# Antibody Fv design against UPF0235 protein I41_22830

The binder covered a largely strand-and-loop surface of UPF0235 protein I41_22830 from Pirellulales, where charged side chains flank an exposed histidine and isoleucine. All structures and binding outcomes here were computed, not measured. Residues are numbered sequentially along each chain, not by an antibody scheme.

Target sequence: MTPLESHPQGAVIRVKARPGARRNALAGHHDGALRVDVTAAPEKGKANDAIIVLLAKSFGIAKSSIELISSPANPQKRFLLAGVDLAAVEKRLSELL

Starting Fv, the initial working design: VH: QVQLLESGAVLARPGTSVKISCKASGFTFTKYGIHWVKQRPGQGLEWIGGNNPVNGKIMYDPKFQGRVTITADTSTSTVFMELSSLRSEDTAVYYCARFSRVSFDYWGQGTLVTVSS VL: DIQMTQSPSSLSASVGDRVTITCKASQDISGFLSWYQQKPEKAPKSLIYYTDSLADGVPSRFSGSGSGTDYTLTISSLQPEDFATYYCLQTRTYTYTFGGGTKVEIK

Modelled complex:
Amino acid sequence: MTPLESHPQGAVIRVKARPGARRNALAGHHDGALRVDVTAAPEKGKANDAIIVLLAKSFGIAKSSIELISSPANPQKRFLLAGVDLAAVEKRLSELL
Amino acid sequence: QVQLLESGAVLARPGTSVKISCKASGFTFTKYGIHWVKQRPGQGLEWIGGNNPVNGKIMYDPKFQGRVTITADTSTSTVFMELSSLRSEDTAVYYCARFSRVSFDYWGQGTLVTVSS
Amino acid sequence: DIQMTQSPSSLSASVGDRVTITCKASQDISGFLSWYQQKPEKAPKSLIYYTDSLADGVPSRFSGSGSGTDYTLTISSLQPEDFATYYCLQTRTYTYTFGGGTKVEIK
Repeated sequence: MTPLESHPQGAVIRVKARPGARRNALAGHHDGALRVDVTAAPEKGKANDAIIVLLAKSFGIAKSSIELISSPANPQKRFLLAGVDLAAVEKRLSELL
Repeated sequence: QVQLLESGAVLARPGTSVKISCKASGFTFTKYGIHWVKQRPGQGLEWIGGNNPVNGKIMYDPKFQGRVTITADTSTSTVFMELSSLRSEDTAVYYCARFSRVSFDYWGQGTLVTVSS
Repeated sequence: DIQMTQSPSSLSASVGDRVTITCKASQDISGFLSWYQQKPEKAPKSLIYYTDSLADGVPSRFSGSGSGTDYTLTISSLQPEDFATYYCLQTRTYTYTFGGGTKVEIK
């Protein structure tokens, strides 16, 4: 089950964060969500910002094209990657994991 | 503060055209699509279409295809909707709305278009 | 096109009541469902985006839930200012489609 899903605006990625990790890193996927380690404390705003930075780096896209579309407090996080091609992002993700 | 300011009410005859505007302020215009939504008197909401200001792509509900043209002017941060071959069922309020977070987060106040013989 | 069936079309309730409004999609919309409130002669106002995310400034008595084809807006304790018509919208795919609306009247 892929964490990626197409949308008319680009692609949406499901993310579950593990706060308090030793580094910011992609940590595979589980139950249809990308696992993401973040060093940020469990305070929600900081974790969300760290995830956006990591996703931008990982997929080689601007931070401004990444939008959190789920509630900031929701642990089941969903981000829109605006203007991307789903197949290209899927390929990139498989290369990173 | 995000604001969408629509043009004034229009009275038109059947068979003519109308062009209404939606001026955006308080946000980076090229980051968001502006879509149009129709509401006939006493009726529900109906999506017409919307633009992507980055690449100029516009999508329409097929029911309006061929009669509606959505355009944008980035220099004035304004989106336009032109509806041609007007009919009595085109009498409605037309809203512009900003597409963000896969939803419409801010709306214009609406433009009443009245089509009467 | 994805058809959105919203129910009920209208309801009457008392202040303090729990109100539930449903939208059913003709196919899976994967949570791409938002809710709007519209008062007479006013523009719609965003309440909930992406199934259950509360829009800025919306009171916590509003909540959304659902998955797949079935989605629900709940008002936990109806207030006089909640007298309005409510609409769902699917944005999973073009053509974007609204539900038919639910008029909430206060007894």

## Heavy-chain K31Y with light-chain D52L/S53L

Heavy-chain K31 and light-chain D52 only grazed target S64 and N74, respectively. Light-chain S53, in CDR-L2, hydrogen-bonded to the target S71 backbone. Predicted binding was much weaker, and no reliable pose emerged. Leucine cannot make serine's hydrogen bond, which may have contributed.

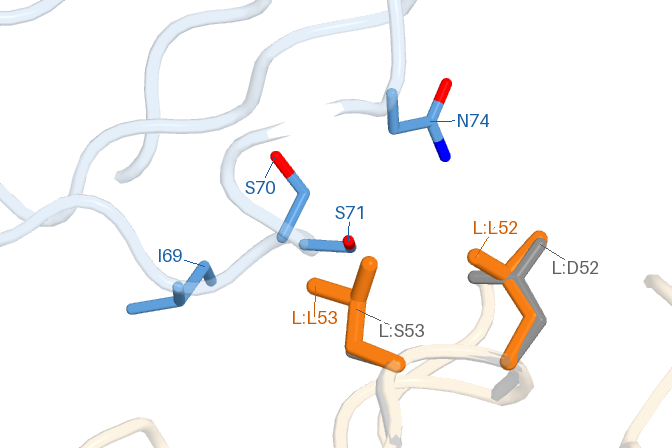
Light-chain D52L/S53L overlaid on the earlier pose near target I69, S70, S71 and N74, with old side chains gray, new ones orange and target residues blue. Dashes in these pictures mark polar contacts in a single prediction; the text counts only contacts that most of the models share.

## Heavy-chain F99T with light-chain Y50E/D52S

Heavy-chain F99, in CDR-H3, lay against target H7 and Q9. Light-chain Y50 rested on target I69 and R78 and hydrogen-bonded to the latter, while D52 was peripheral. This candidate was a poorer predicted binder. Light-chain E50 formed a salt bridge with target R78, but neither other new residue held a steady contact. The charge pair perhaps could not compensate for the lost aromatic rings.

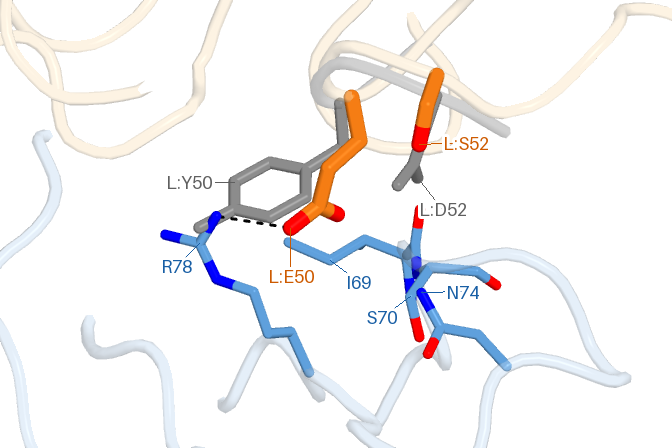
Light-chain Y50E/D52S near target I69, S70, N74 and R78.

## Light-chain F32Y

In CDR-L1, F32 covered target E5, H7 and V12. The calculation favored tyrosine, and this candidate became the working design. The ring kept its contacts and the hydroxyl hydrogen-bonded to target E5, which gave up its bonds to light-chain S30 and R92. Tyrosine probably suited this spot by serving both a nonpolar patch and the adjoining carboxylate.

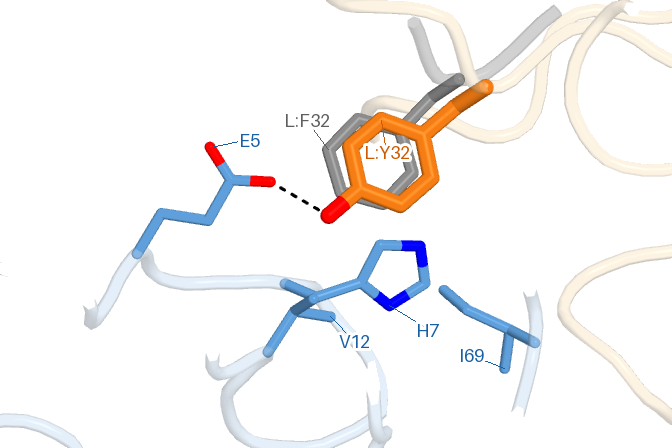
Light-chain F32Y with target E5, H7, V12 and I69.

## Light-chain Y50K

This change alone replaced the CDR-L2 tyrosine lying across target I69 and R78. Predicted binding fell sharply, and the binder could not be placed with confidence. Lysine likely sacrificed ring packing while bringing a positive charge toward the arginine.

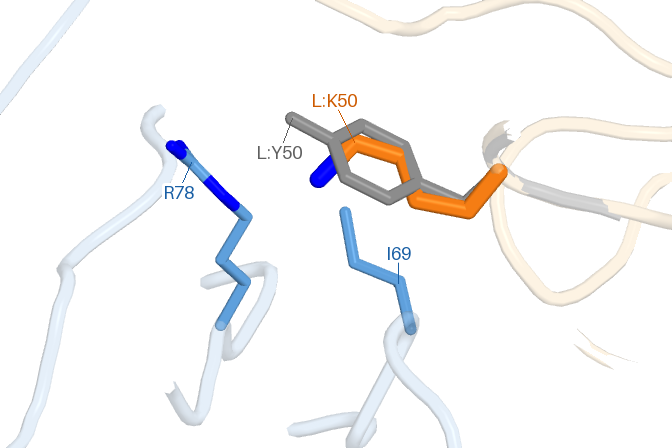
Light-chain Y50K overlaid on the earlier pose beside target I69 and R78.

## Heavy-chain H35G/N52F/V54L

H35 had no stable target contact. In CDR-H2, N52 brushed target P8 and Q9, and V54 sat against target A82 and G83. The combination was strongly disfavored by the calculation. With no dependable pose, the cause remained unclear, though glycine might have loosened the domain or phenylalanine crowded the interface.

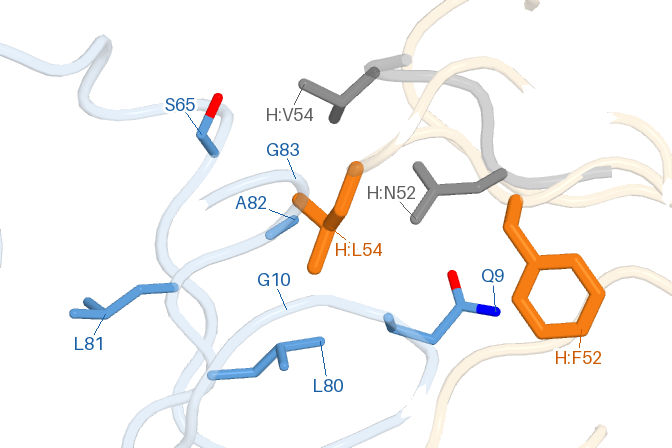
Heavy-chain N52F/V54L overlaid on the earlier pose near target Q9, A82 and G83.

## Light-chain S53E

S53 sat against target S71 and hydrogen-bonded to its backbone. Glutamate made a far poorer predicted binder, with an uncertain pose. So close an approach to the backbone probably needs a small hydrogen-bond donor, whereas glutamate is longer and normally only accepts such bonds.

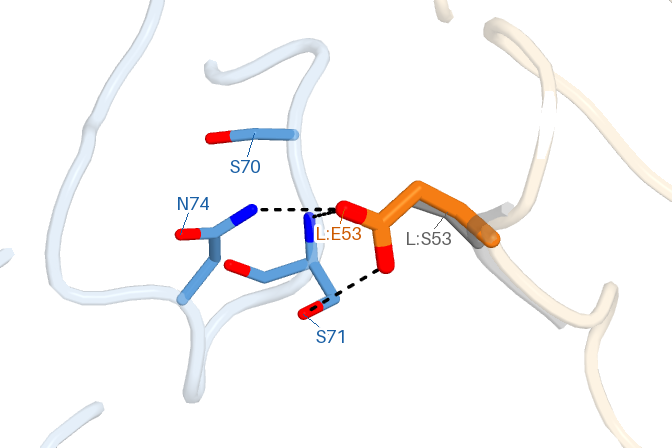
Light-chain S53E near target S70, S71 and N74.

## Light-chain Y96R

Y96, in CDR-L3, made only glancing contact with target H7, P8 and Q9. Predicted binding was greatly reduced. Arginine's contacts were equally faint, but the pose shifted: light-chain Y32 left target V12, and light-chain Y94 left target P8 and Q9. An aromatic ring here may support neighboring binder residues.

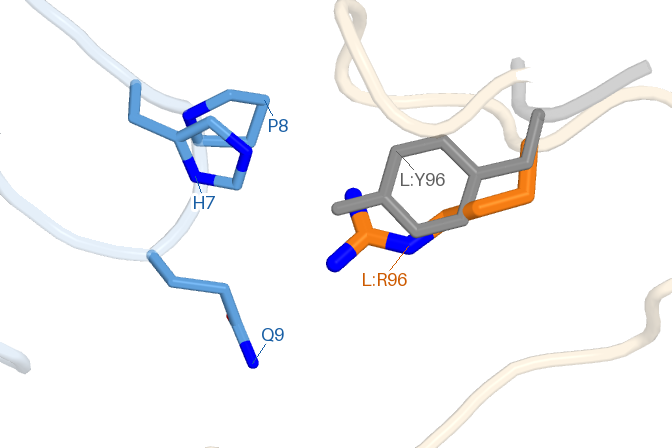
Light-chain Y96R beside target H7, P8 and Q9.

## Heavy-chain V102L/F104L with light-chain Y32F

In CDR-H3, V102 touched target H7 and I69, while F104 had no steady target contact. Light-chain Y32 supplied its hydrogen bond to target E5. The calculation disfavored this candidate. Heavy-chain L102 additionally reached target Q9, and L104 stayed off the target. Target E5 returned to light-chain S30 and R92. Undoing the earlier tyrosine gain could explain the decline, leaving the leucines' effects unresolved.

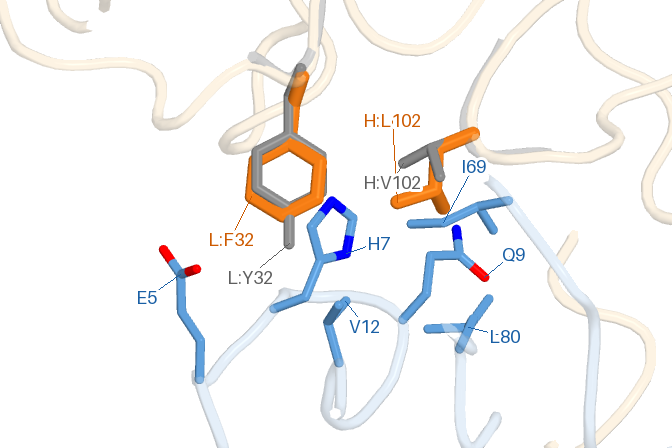
Light-chain Y32F and heavy-chain V102L among target E5, H7, Q9, V12 and I69.

## Heavy-chain R101K with light-chain Y32F/Y96F

Heavy-chain R101 lay along target E67 and I69, bonding to E67 through its backbone. Light-chain Y32 engaged target E5, and Y96 skimmed target H7, P8 and Q9. Predicted binding was weaker. Heavy-chain K101 kept target E67 but lost I69. Light-chain F32 no longer touched target E5, and F96 had no stable contact. The missing hydroxyl at light-chain 32 was again a plausible cause.

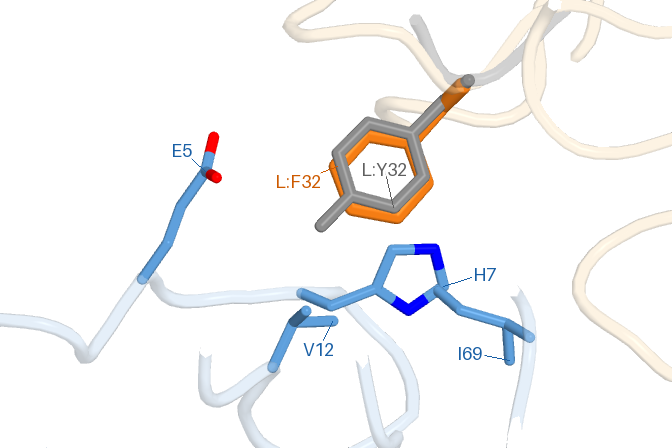
Light-chain Y32F with target E5, H7, V12 and I69.

## Heavy-chain V102T

V102 nestled against target H7 and I69. Threonine was heavily disfavored by the calculation, although it touched the same residues. Because the two side chains are similar in shape, the likely cost was a polar hydroxyl in a nonpolar contact.

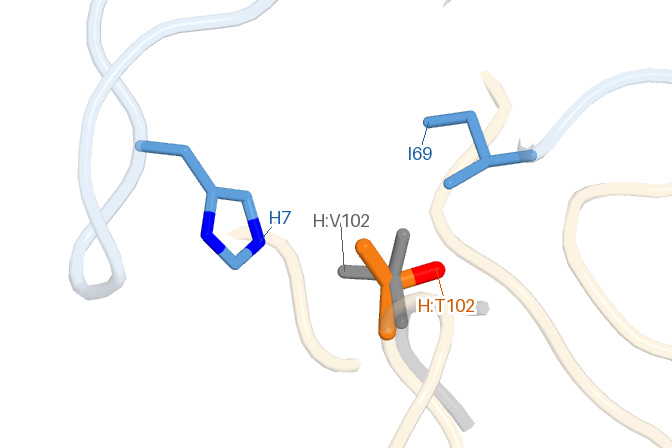
Heavy-chain V102T against target H7 and I69.

## Heavy-chain K31A/F99D with light-chain Y94D

Heavy-chain K31 grazed target S64, and F99 leaned on target Q9. Light-chain Y94 covered target P8 and hydrogen-bonded to Q9. The result was a much poorer predicted binder that lacked a credible pose. Trading rings for carboxylates may have stripped packing from this uncharged target loop.

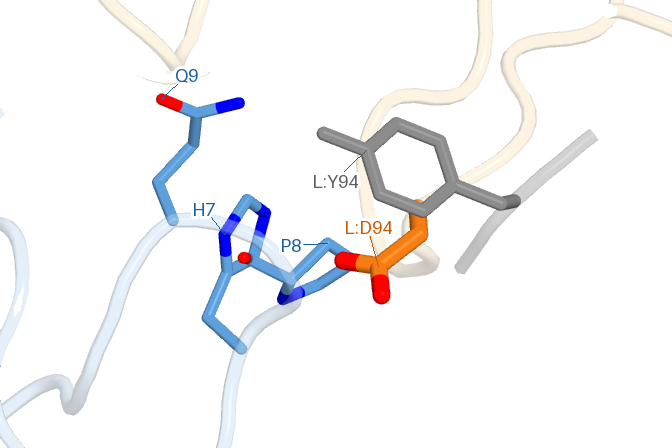
Light-chain Y94D overlaid on the earlier pose near target H7, P8 and Q9.

## Light-chain Y49F

This framework tyrosine contacted target I69 and S70. Removing its hydroxyl greatly reduced predicted binding. Phenylalanine kept target I69 but lost S70, while heavy-chain K31 and F99 gained packing on target S64 and H7, respectively. These modest differences did not explain so large a drop.

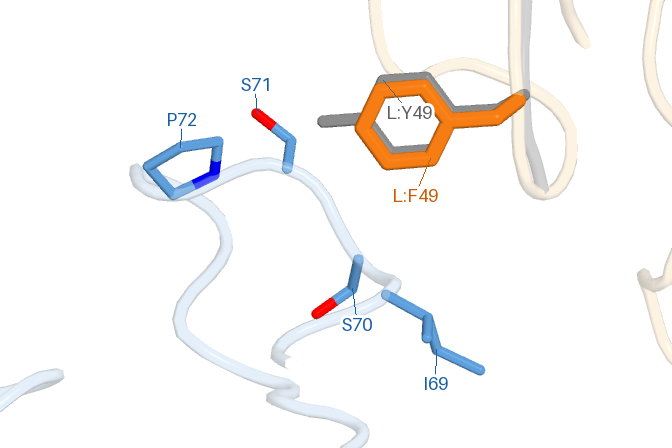
Light-chain Y49F beside target I69, S70, S71 and P72.

## Heavy-chain F99L/R101K with light-chain Y96F

Heavy-chain F99 touched target Q9, R101 spanned target E67 and I69, and light-chain Y96 sat at the fringe of the target P8 loop. Predicted binding improved, and all three changes entered the working design.

Heavy-chain L99 retained target Q9, K101 retained only E67, and light-chain F96 settled against target P8. Backbone-mediated hydrogen bonds appeared from heavy-chain V102 to target Q9 and from light-chain S53 to target I69, though light-chain Y94 lost its bond to Q9. The smaller leucine may have let the loops seat more closely, but no change was isolated. Heavy-chain R101K and light-chain Y96F had earlier been disfavored in combination with light-chain Y32F, so context apparently mattered.

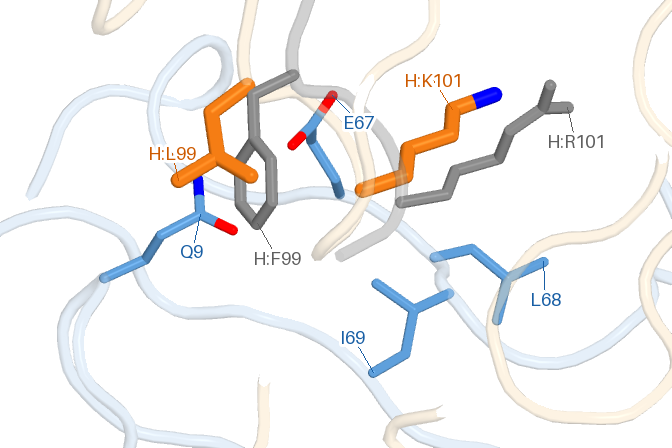
Heavy-chain F99L/R101K with target Q9, E67, L68 and I69.

## Heavy-chain L99F/S100N with light-chain S53A

Heavy-chain L99 contacted target Q9, and S100 hydrogen-bonded to target E67. Light-chain S53 bonded to the backbone of target I69 and S71. Predicted binding was far weaker. Heavy-chain F99 made no lasting contact, N100 scarcely reached target E67, and K101 moved its backbone bond to target H7. Light-chain A53 still touched target S71 but made no hydrogen bonds. Losing polar anchors on both chains probably unsettled the fit.

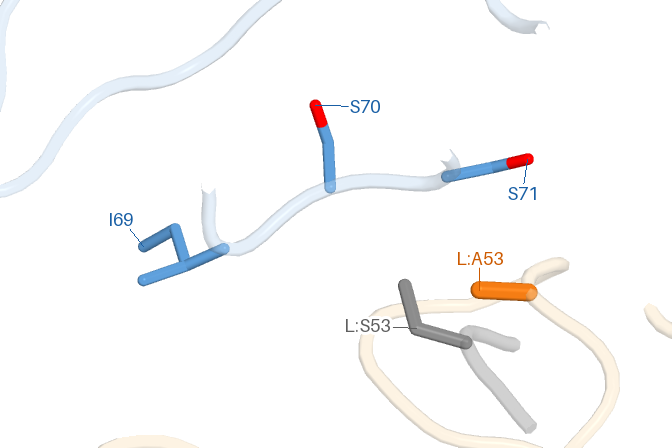
Light-chain S53A near target I69, S70 and S71.

## Heavy-chain K31S/K101S with light-chain Y32R

Heavy-chain K31 now hydrogen-bonded to the target S64 backbone, and K101 lay against target E67. Light-chain Y32 covered target E5, H7 and V12. The calculation strongly disfavored this candidate and gave no trustworthy pose. The serines may have been too short, and arginine, although complementary to target E5, may have replaced the ring poorly.

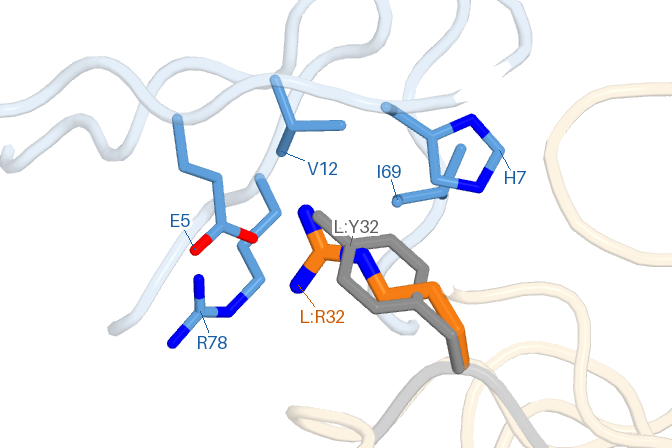
Light-chain Y32R overlaid on the earlier pose near target E5, H7, V12, I69 and R78.

## Heavy-chain V54L/S100K/F104L

V54 touched target G83, S100 hydrogen-bonded to target E67, and F104 had no steady target contact. This candidate was a better predicted binder and became the working design.

Heavy-chain L54 reached target A82 as well as G83, K100 formed a salt bridge with target E67, and L104 remained off the target. Heavy-chain K101 lost its backbone bond to target E67 but gained contact with I69. Charge pairing and extra nonpolar coverage were plausible, inseparable contributors. V54L and F104L had each appeared in disfavored combinations, so neither guaranteed a gain.

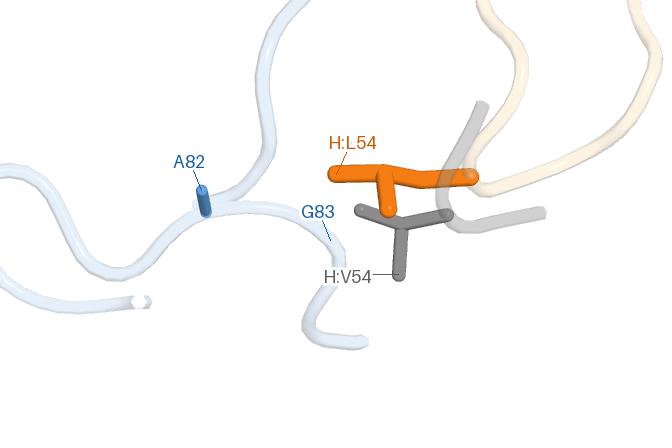
Heavy-chain V54L against target A82 and G83.

## Final design

The best design carried heavy-chain V54L/F99L/S100K/R101K/F104L and light-chain F32Y/Y96F. Its predicted binding was much stronger than that of the starting Fv, and its interface was modelled with confidence.

Final sequence: VH: QVQLLESGAVLARPGTSVKISCKASGFTFTKYGIHWVKQRPGQGLEWIGGNNPLNGKIMYDPKFQGRVTITADTSTSTVFMELSSLRSEDTAVYYCARLKKVSLDYWGQGTLVTVSS VL: DIQMTQSPSSLSASVGDRVTITCKASQDISGYLSWYQQKPEKAPKSLIYYTDSLADGVPSRFSGSGSGTDYTLTISSLQPEDFATYYCLQTRTYTFTFGGGTKVEIK

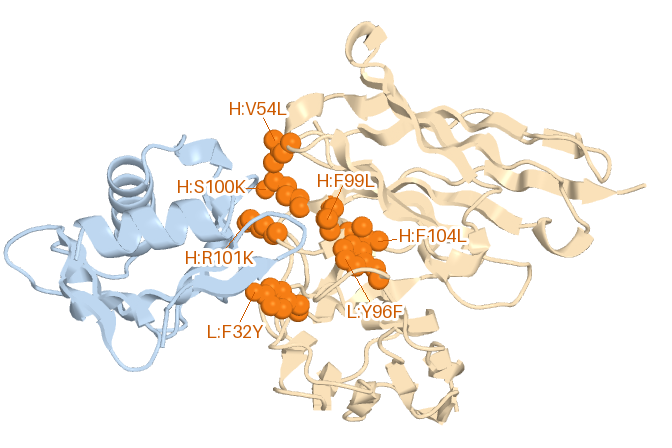
The final complex, with the target pale blue, the binder pale orange and side chains differing from the start as orange spheres.

## What the predictions favored

Single changes gave the clearest guidance. The predictions favored tyrosine at light-chain 32 for target E5, H7 and V12, and nonpolar valine at heavy-chain 102 for target H7 and I69. Along target I69, S70, S71 and R78, they favored light-chain tyrosines at 49 and 50 and a small hydrogen-bonding serine at 53.

Combined changes gave weaker support for heavy-chain lysines at 100 and 101 beside target E67, and for heavy-chain leucines at 99 and 54 against target Q9 and A82/G83. They also suggested keeping aromatic rings at light-chain 94 and 96 by target P8.

The predictions argued against charged replacements at light-chain 50, 53 or 96, polarity at heavy-chain 102, and removal of the hydroxyl at light-chain 32 or 49.